Side-chain edits in a minibinder against an OsmC family peroxiredoxin

Target sequence: MRKVGITTAKVHVELDYYLKGSVKQGTVENKVTEVRSDFTVESKDSDADVLEIIKIAKQGCFAENLVKNAVPLKSSCLLNGKEIDVT

Starting binder sequence: NLLPAIAQLAADTLIRLNRDAKDGRAATAVTVTVTIEKLESDDDDTRRYRITTDIELKFRDASSETQTEFLPAMDKVAIKAAIAAMVEPYLNN

Predicted complex (target, then binder):
Amino acid sequence: MRKVGITTAKVHVELDYYLKGSVKQGTVENKVTEVRSDFTVESKDSDADVLEIIKIAKQGCFAENLVKNAVPLKSSCLLNGKEIDVT
Amino acid sequence: NLLPAIAQLAADTLIRLNRDAKDGRAATAVTVTVTIEKLESDDDDTRRYRITTDIELKFRDASSETQTEFLPAMDKVAIKAAIAAMVEPYLNN
């Protein structure tokens, strides 16, 4: 792993979503529509070296990759030790 | 889906940048701000929101060889706060 000096790092993340329907009637639909991230980095090292580290950090970020890629969800529920189907 | 994404993205990125820093060993300050904004909607049946997480890290001068590693415990507090903010609209609606 390449070592690069950083003096300041800032991350700004926005997540937009919507809700439709009625919680009372159990008809709620929700969806994340966009995620935006802004990074600000200060360093004494060269721009090329710092940029490479930022790219590697973003490539290894599980949260960013989950947002960018569809992943199948498998889900289960145990109620008092018994497997139940929740809908 | 909302609960892990924004806090995980910010925390993972900052932890990774801090770990790879060679001039500093530990963060000397962490500031985390989480906000939720209600956005305009064209449809009365649809409510739109924006969750914003701002994380700022400052690092010590590399000349301090006795400094401890960076502060991952502070990232847990930020993640917990972000999750609480994501859940709040569901509790009020």

The target is an OsmC family peroxiredoxin, or possibly one domain of it, and the binder is a 93-residue miniprotein. None of these binders has been made or assayed, so every structure and outcome here is a computed prediction.

The site combines a long β-strand edge with a neighbouring, largely nonpolar surface. In the starting model, the binder's second strand pairs with the target's backbone from T7 to L19, and binder R50 forms a salt bridge with target D16. The binder's first helix lies against side chains of that target strand and against target F39, I54, A57, C61, A63 and E64. Each design makes one edit to the current lead, which at first is the starting sequence.

Design 1. I51V, in the binder's second strand, ranks about level with the start and is not kept. Valine, like isoleucine, pairs with the backbone of target L15 and rests against target Y17. Both are β-branched residues suited to a strand, and the extra carbon of isoleucine seems to add little.

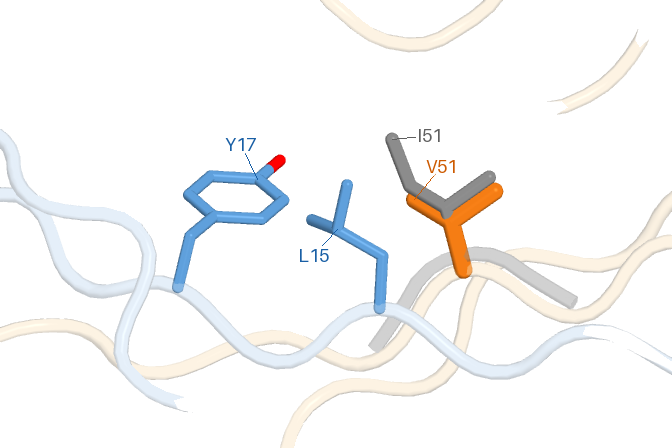
I51V beside target L15 and Y17, with the old side chain in gray, the new one in orange and target residues in blue. Dashes in these pictures mark polar contacts in a single prediction; the text goes by what most predictions agree on, which may be fewer bonds.

Design 2. With D75E, in the binder's second helix, the modelled interface improves greatly, and this becomes the current lead. The aspartate has no stable contact with the target. Glutamate, one methylene longer, hydrogen-bonds to target S37, forms a salt bridge with K58 and lies against F39, C61 and E64, despite sharing the charge of E64. Extra reach is the likely explanation, although the pose also shifts, so the gain may not all be local. Binder I55, S64 and Q67 pick up target V11, I53 and the I6 backbone, respectively, while binder L2, I6 and L9 in the first helix lose contacts.

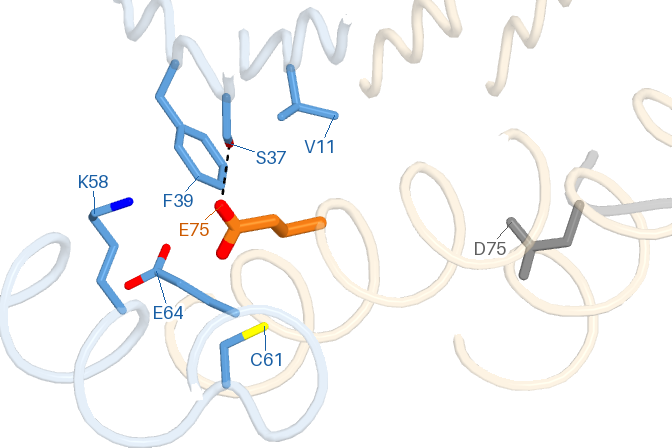
D75E with target V11, S37, F39, K58, C61 and E64, the old binder superposed on the new pose.

Design 3. I51F leaves the ranking essentially unchanged, so isoleucine stays. Phenylalanine preserves the backbone bond to target L15 and the contact with Y17, and adds packing against L15. Elsewhere, binder R48 and K76 gain contacts while binder Y49 and R50 lose some, which may amount to an even trade. Position 51 appears to accept hydrophobic side chains of quite different sizes.

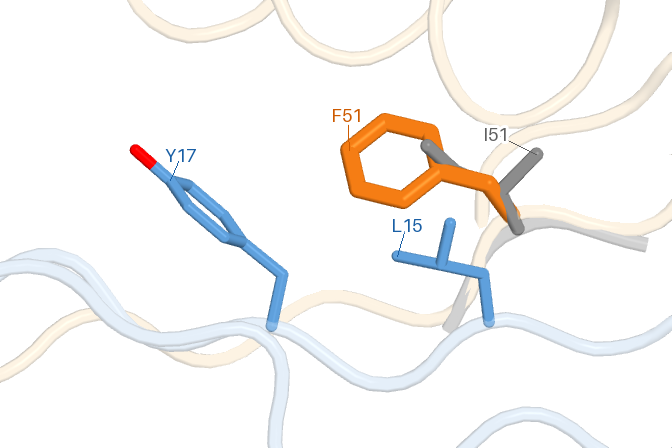
I51F next to target L15 and Y17.

Design 4. D54Q, on the pairing strand, is predicted to be harmless but brings no gain, and the current lead stands. Aspartate and glutamine both hydrogen-bond to target H12 and sit against it. That suggests a neutral polar partner serves this histidine as well as a charged one.

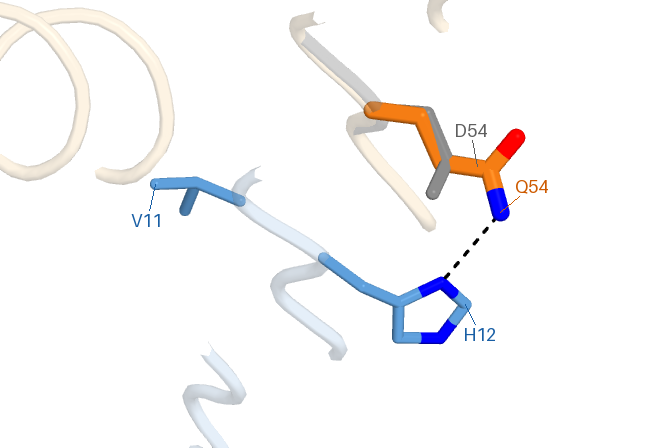
D54Q with target V11 and H12.

Design 5. Y90N, in the binder's C-terminal loop, outperforms the current lead in silico and is carried forward. The tyrosine lies against target L19 and V23, whereas asparagine only grazes V23, so the local contacts do not explain the gain. The smaller residue may let the loop settle differently: binder P89 now meets target V28, and the hydrogen bond to target Y17 passes from the backbone of binder M86 to that of V87. Farther off, binder L71 gains target I6, while binder Y49 and S64 lose target L19 and I53, respectively.

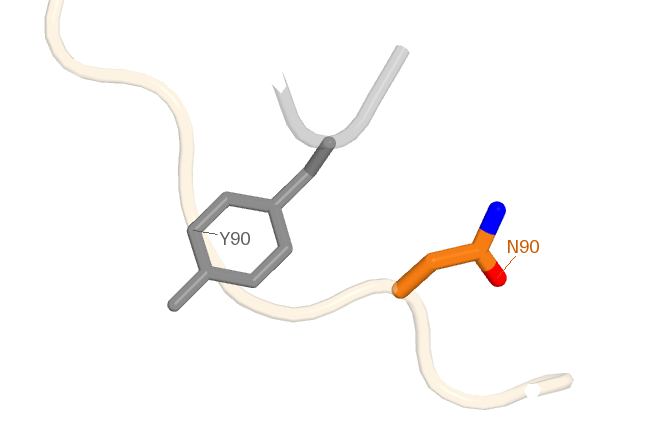
Y90N with the old binder superposed on the new pose and no target residue near enough to draw.

Design 6. E75H is neither superior nor inferior by the score, and glutamate is retained. Histidine keeps the hydrogen bond to target S37 and the packing against F39, C61 and E64. It gives up the salt bridge to target K58, but replaces the like-charge approach to E64 with a hydrogen bond; binder I55 also loses target V11. The salt bridge therefore looks replaceable. What glutamate and histidine share, and aspartate lacks, is contact with target S37 and its surroundings.

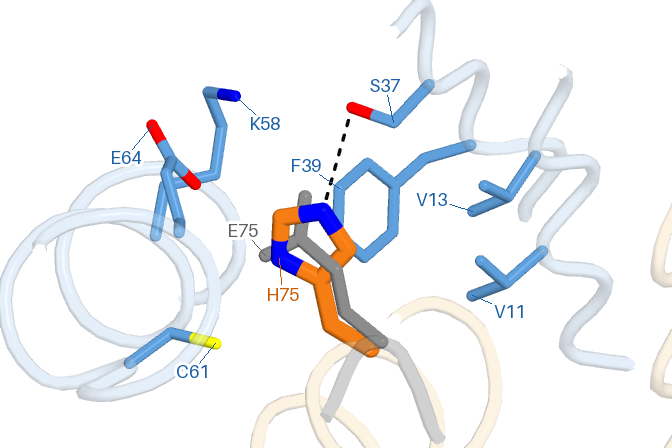
E75H among target V11, V13, S37, F39, K58, C61 and E64.

Design 7. P72N, in the second helix, ranks better and joins the current lead. Proline simply rests on target A57. Asparagine keeps that contact and hydrogen-bonds to the backbone of target A57 and G60, which proline, having no donor, is ill equipped to do. Binder A62 and S64 also form backbone bonds with target V4 and R2, and S64 regains target I53, while binder T68 and L71 lose some packing. The new bonds plausibly account for the gain, though removing a proline from a helix may contribute.

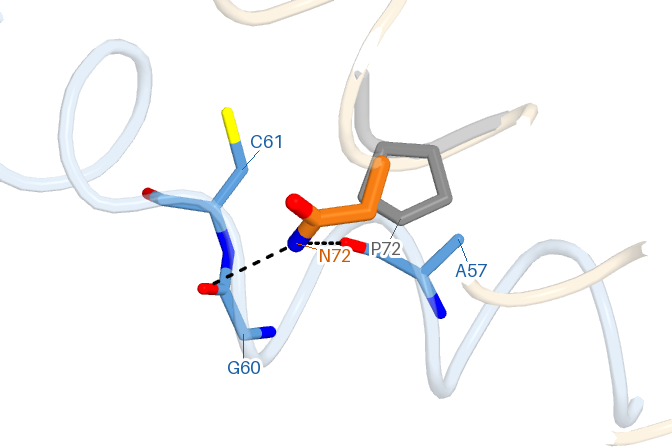
P72N beside target A57, G60 and C61.

Design 8. T53V makes no appreciable difference to the modelled interface and is set aside. Either residue pairs with target V13 through the backbone alone, so exchanging a hydroxyl for a methyl alters no steady contact.

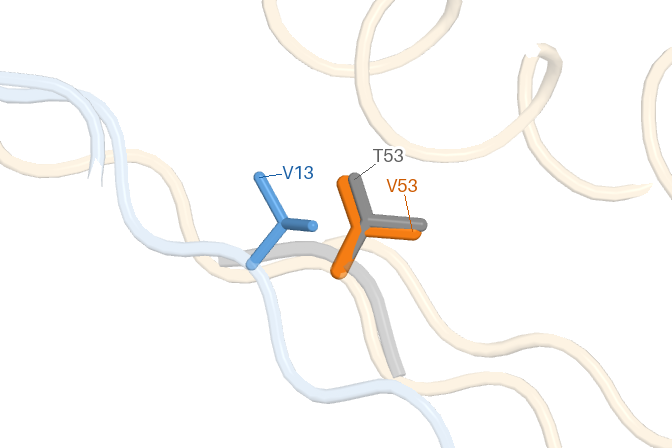
T53V opposite target V13.

Design 9. With I79H, in the second helix, the modelled interface deteriorates, and isoleucine is kept. It fits against target V13, A63 and E64, bridging the target's strand and helix. Histidine holds on to V13 and A63 but loses E64, and binder K76 comes away from target A63. A flat, polar ring is probably a poor substitute for a branched hydrocarbon in this mostly nonpolar space.

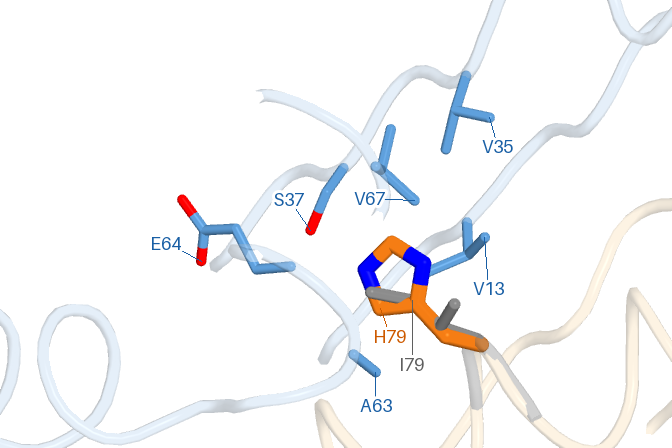
I79H among target V13, V35, S37, A63, E64 and V67.

Design 10. I83M, a turn farther along that helix, ranks alongside the current lead without replacing it. Isoleucine just brushes target L15, and methionine brushes both L15 and V67 without seating firmly on either. A salt bridge appears elsewhere between binder D61 and target K44, with no evident benefit.

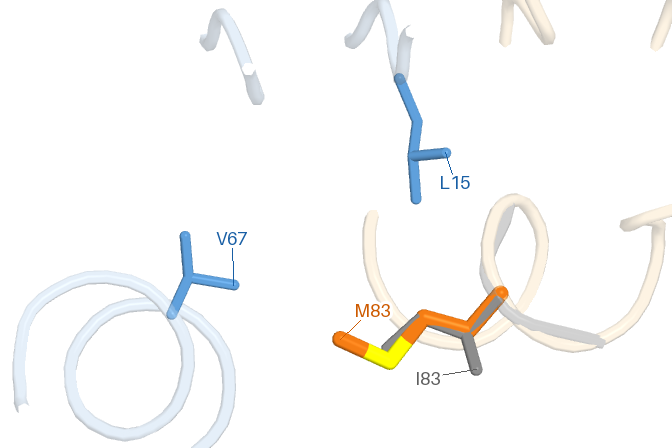
I83M near target L15 and V67.

Design 11. R47L, near the start of the pairing strand, is predicted to be neutral and is not adopted. The backbone hydrogen bonding to target L19 survives the swap from charged to nonpolar, as one would expect where the main chain makes the contact.

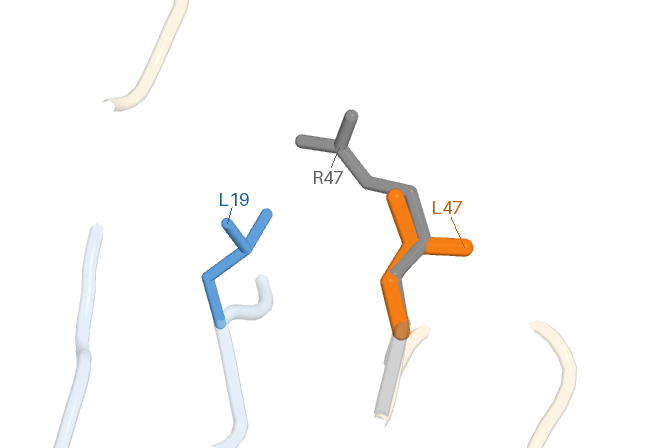
R47L opposite target L19.

Design 12. V87W, in the C-terminal loop, performs much like the current lead in silico, so valine remains. Both residues hydrogen-bond to target Y17 through their own backbone. The large indole finds no steady packing, so its added surface apparently goes unused.

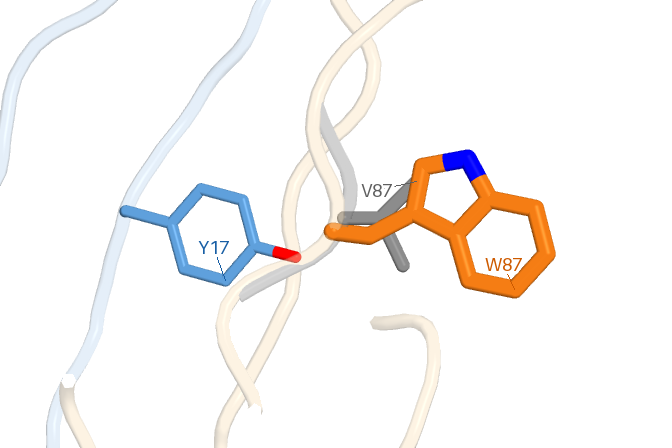
V87W beside target Y17.

Design 13. The ranking hardly moves with L39I, a binder loop edit that is not carried forward. Leucine makes only glancing contact with target D16, and isoleucine has no lasting contact at all. A faint touch between a hydrocarbon and an acidic residue is presumably worth little.

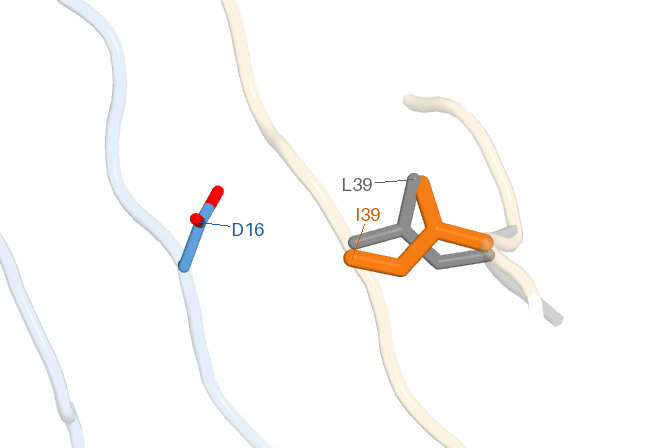
L39I with target D16.

Design 14. K58L, toward the far end of the pairing strand, is about equal by the score, and lysine stays. Lysine skims target T7 and T8, while leucine sits more firmly against T8, and the salt bridge from binder D61 to target K44 appears again. Packing against a small, polar threonine may bury too little surface to matter.

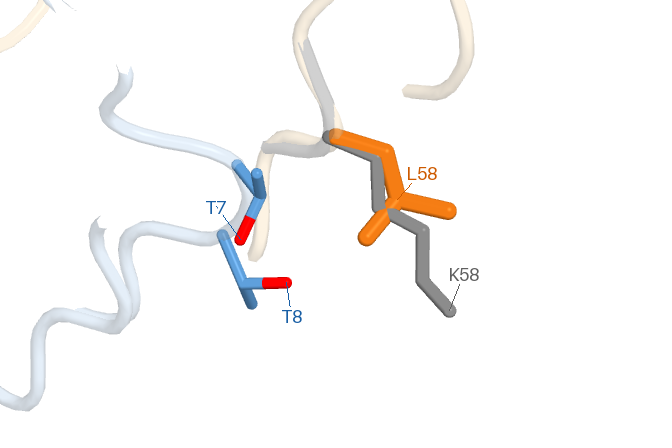
K58L next to target T7 and T8.

Design 15. N93W, at the binder's C-terminus, is predicted to be harmless but no help, leaving the current lead in place. Asparagine lightly touches target V23 and K24, and tryptophan makes fuller contact with V23. A chain end may be too mobile to profit from it.

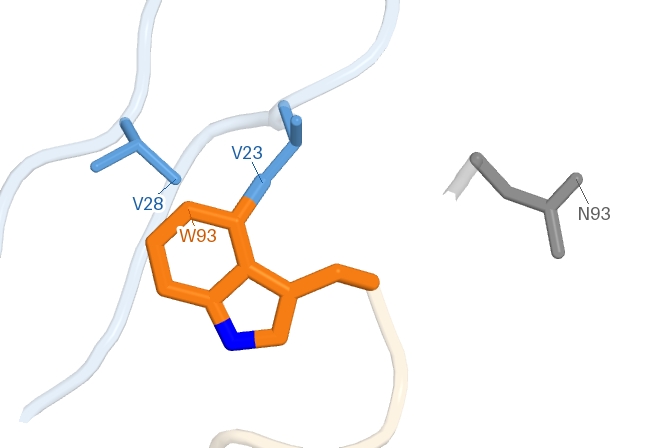
N93W with target V23 and V28, the old binder superposed on the new pose.

Design 16. T53L ranks about the same as the current lead and is not kept. Leucine makes the same backbone pairing with target V13 as threonine and valine, so neither a hydroxyl nor β-branching seems necessary here.

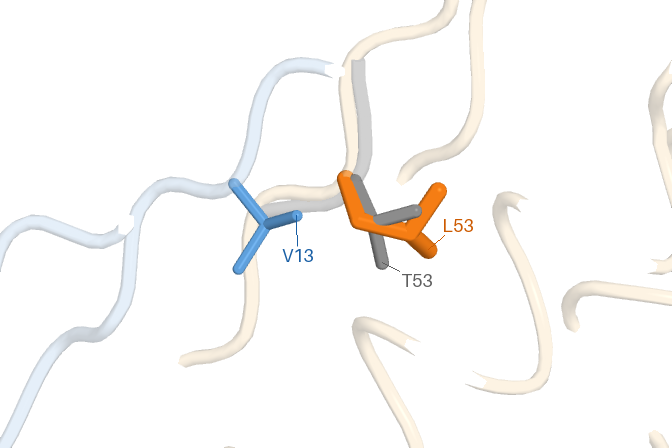
T53L opposite target V13.

Design 17. With N93P, the modelled interface neither improves nor deteriorates noticeably, and asparagine stays. Proline gives up the light contacts with target V23 and K24. Since adding and removing contact here are both neutral, the terminal residue probably contributes little.

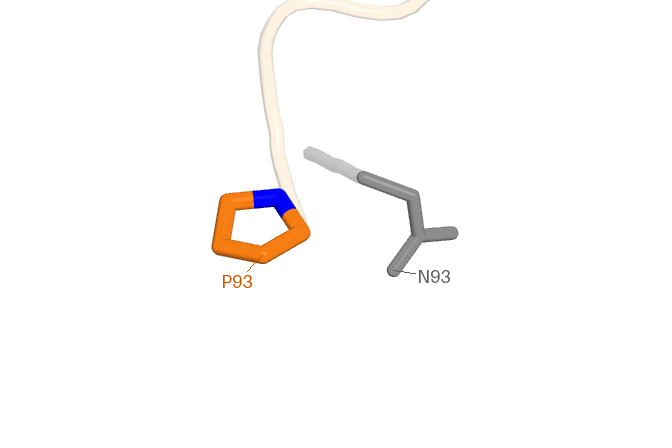
N93P with the old binder superposed on the new pose and no target residue within drawing range.

The best design overall is design 7, which carries P72N/D75E/Y90N. It ranks far better than the start, and its interface is predicted with confidence.

Final binder sequence: NLLPAIAQLAADTLIRLNRDAKDGRAATAVTVTVTIEKLESDDDDTRRYRITTDIELKFRDASSETQTEFLNAMEKVAIKAAIAAMVEPNLNN

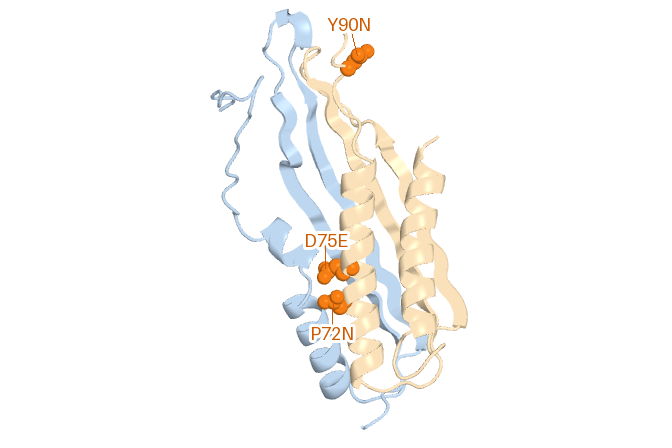
The whole final complex, with the target in pale blue, the binder in pale orange and the side chains changed by P72N/D75E/Y90N as orange spheres.

Against this target, the predictions favor a long paired strand with a helix packed beside it. Binder residues 47 to 59 run along the backbone of target L19 to T7, and the side chains tried at 47, 51, 53, 54 and 58 make little difference. Each hydrophobic residue tried at 51 covers target Y17, and either polar residue at 54 satisfies target H12. In the final model, the binder's second helix supplies the helical contacts in place of the first, with L71, M74, A78, I79 and A82 forming a nonpolar face.

On that helix, the models prefer a polar side chain at 75 that reaches target S37 and packs against F39, C61 and E64; glutamate and histidine both qualify. At binder 72 they prefer asparagine, which can bond to the target backbone at A57 and G60, and at 79 an aliphatic residue such as isoleucine. In the binder's C-terminal loop, asparagine is favored over tyrosine at 90, perhaps for the room it leaves its neighbours.

The choices predicted to be worth avoiding are a short aspartate at 75, proline at 72, histidine at 79 and tyrosine at 90. Extra hydrophobic contact or bulk at the margins, at binder 58, 83, 87 or 93, brings no computed benefit.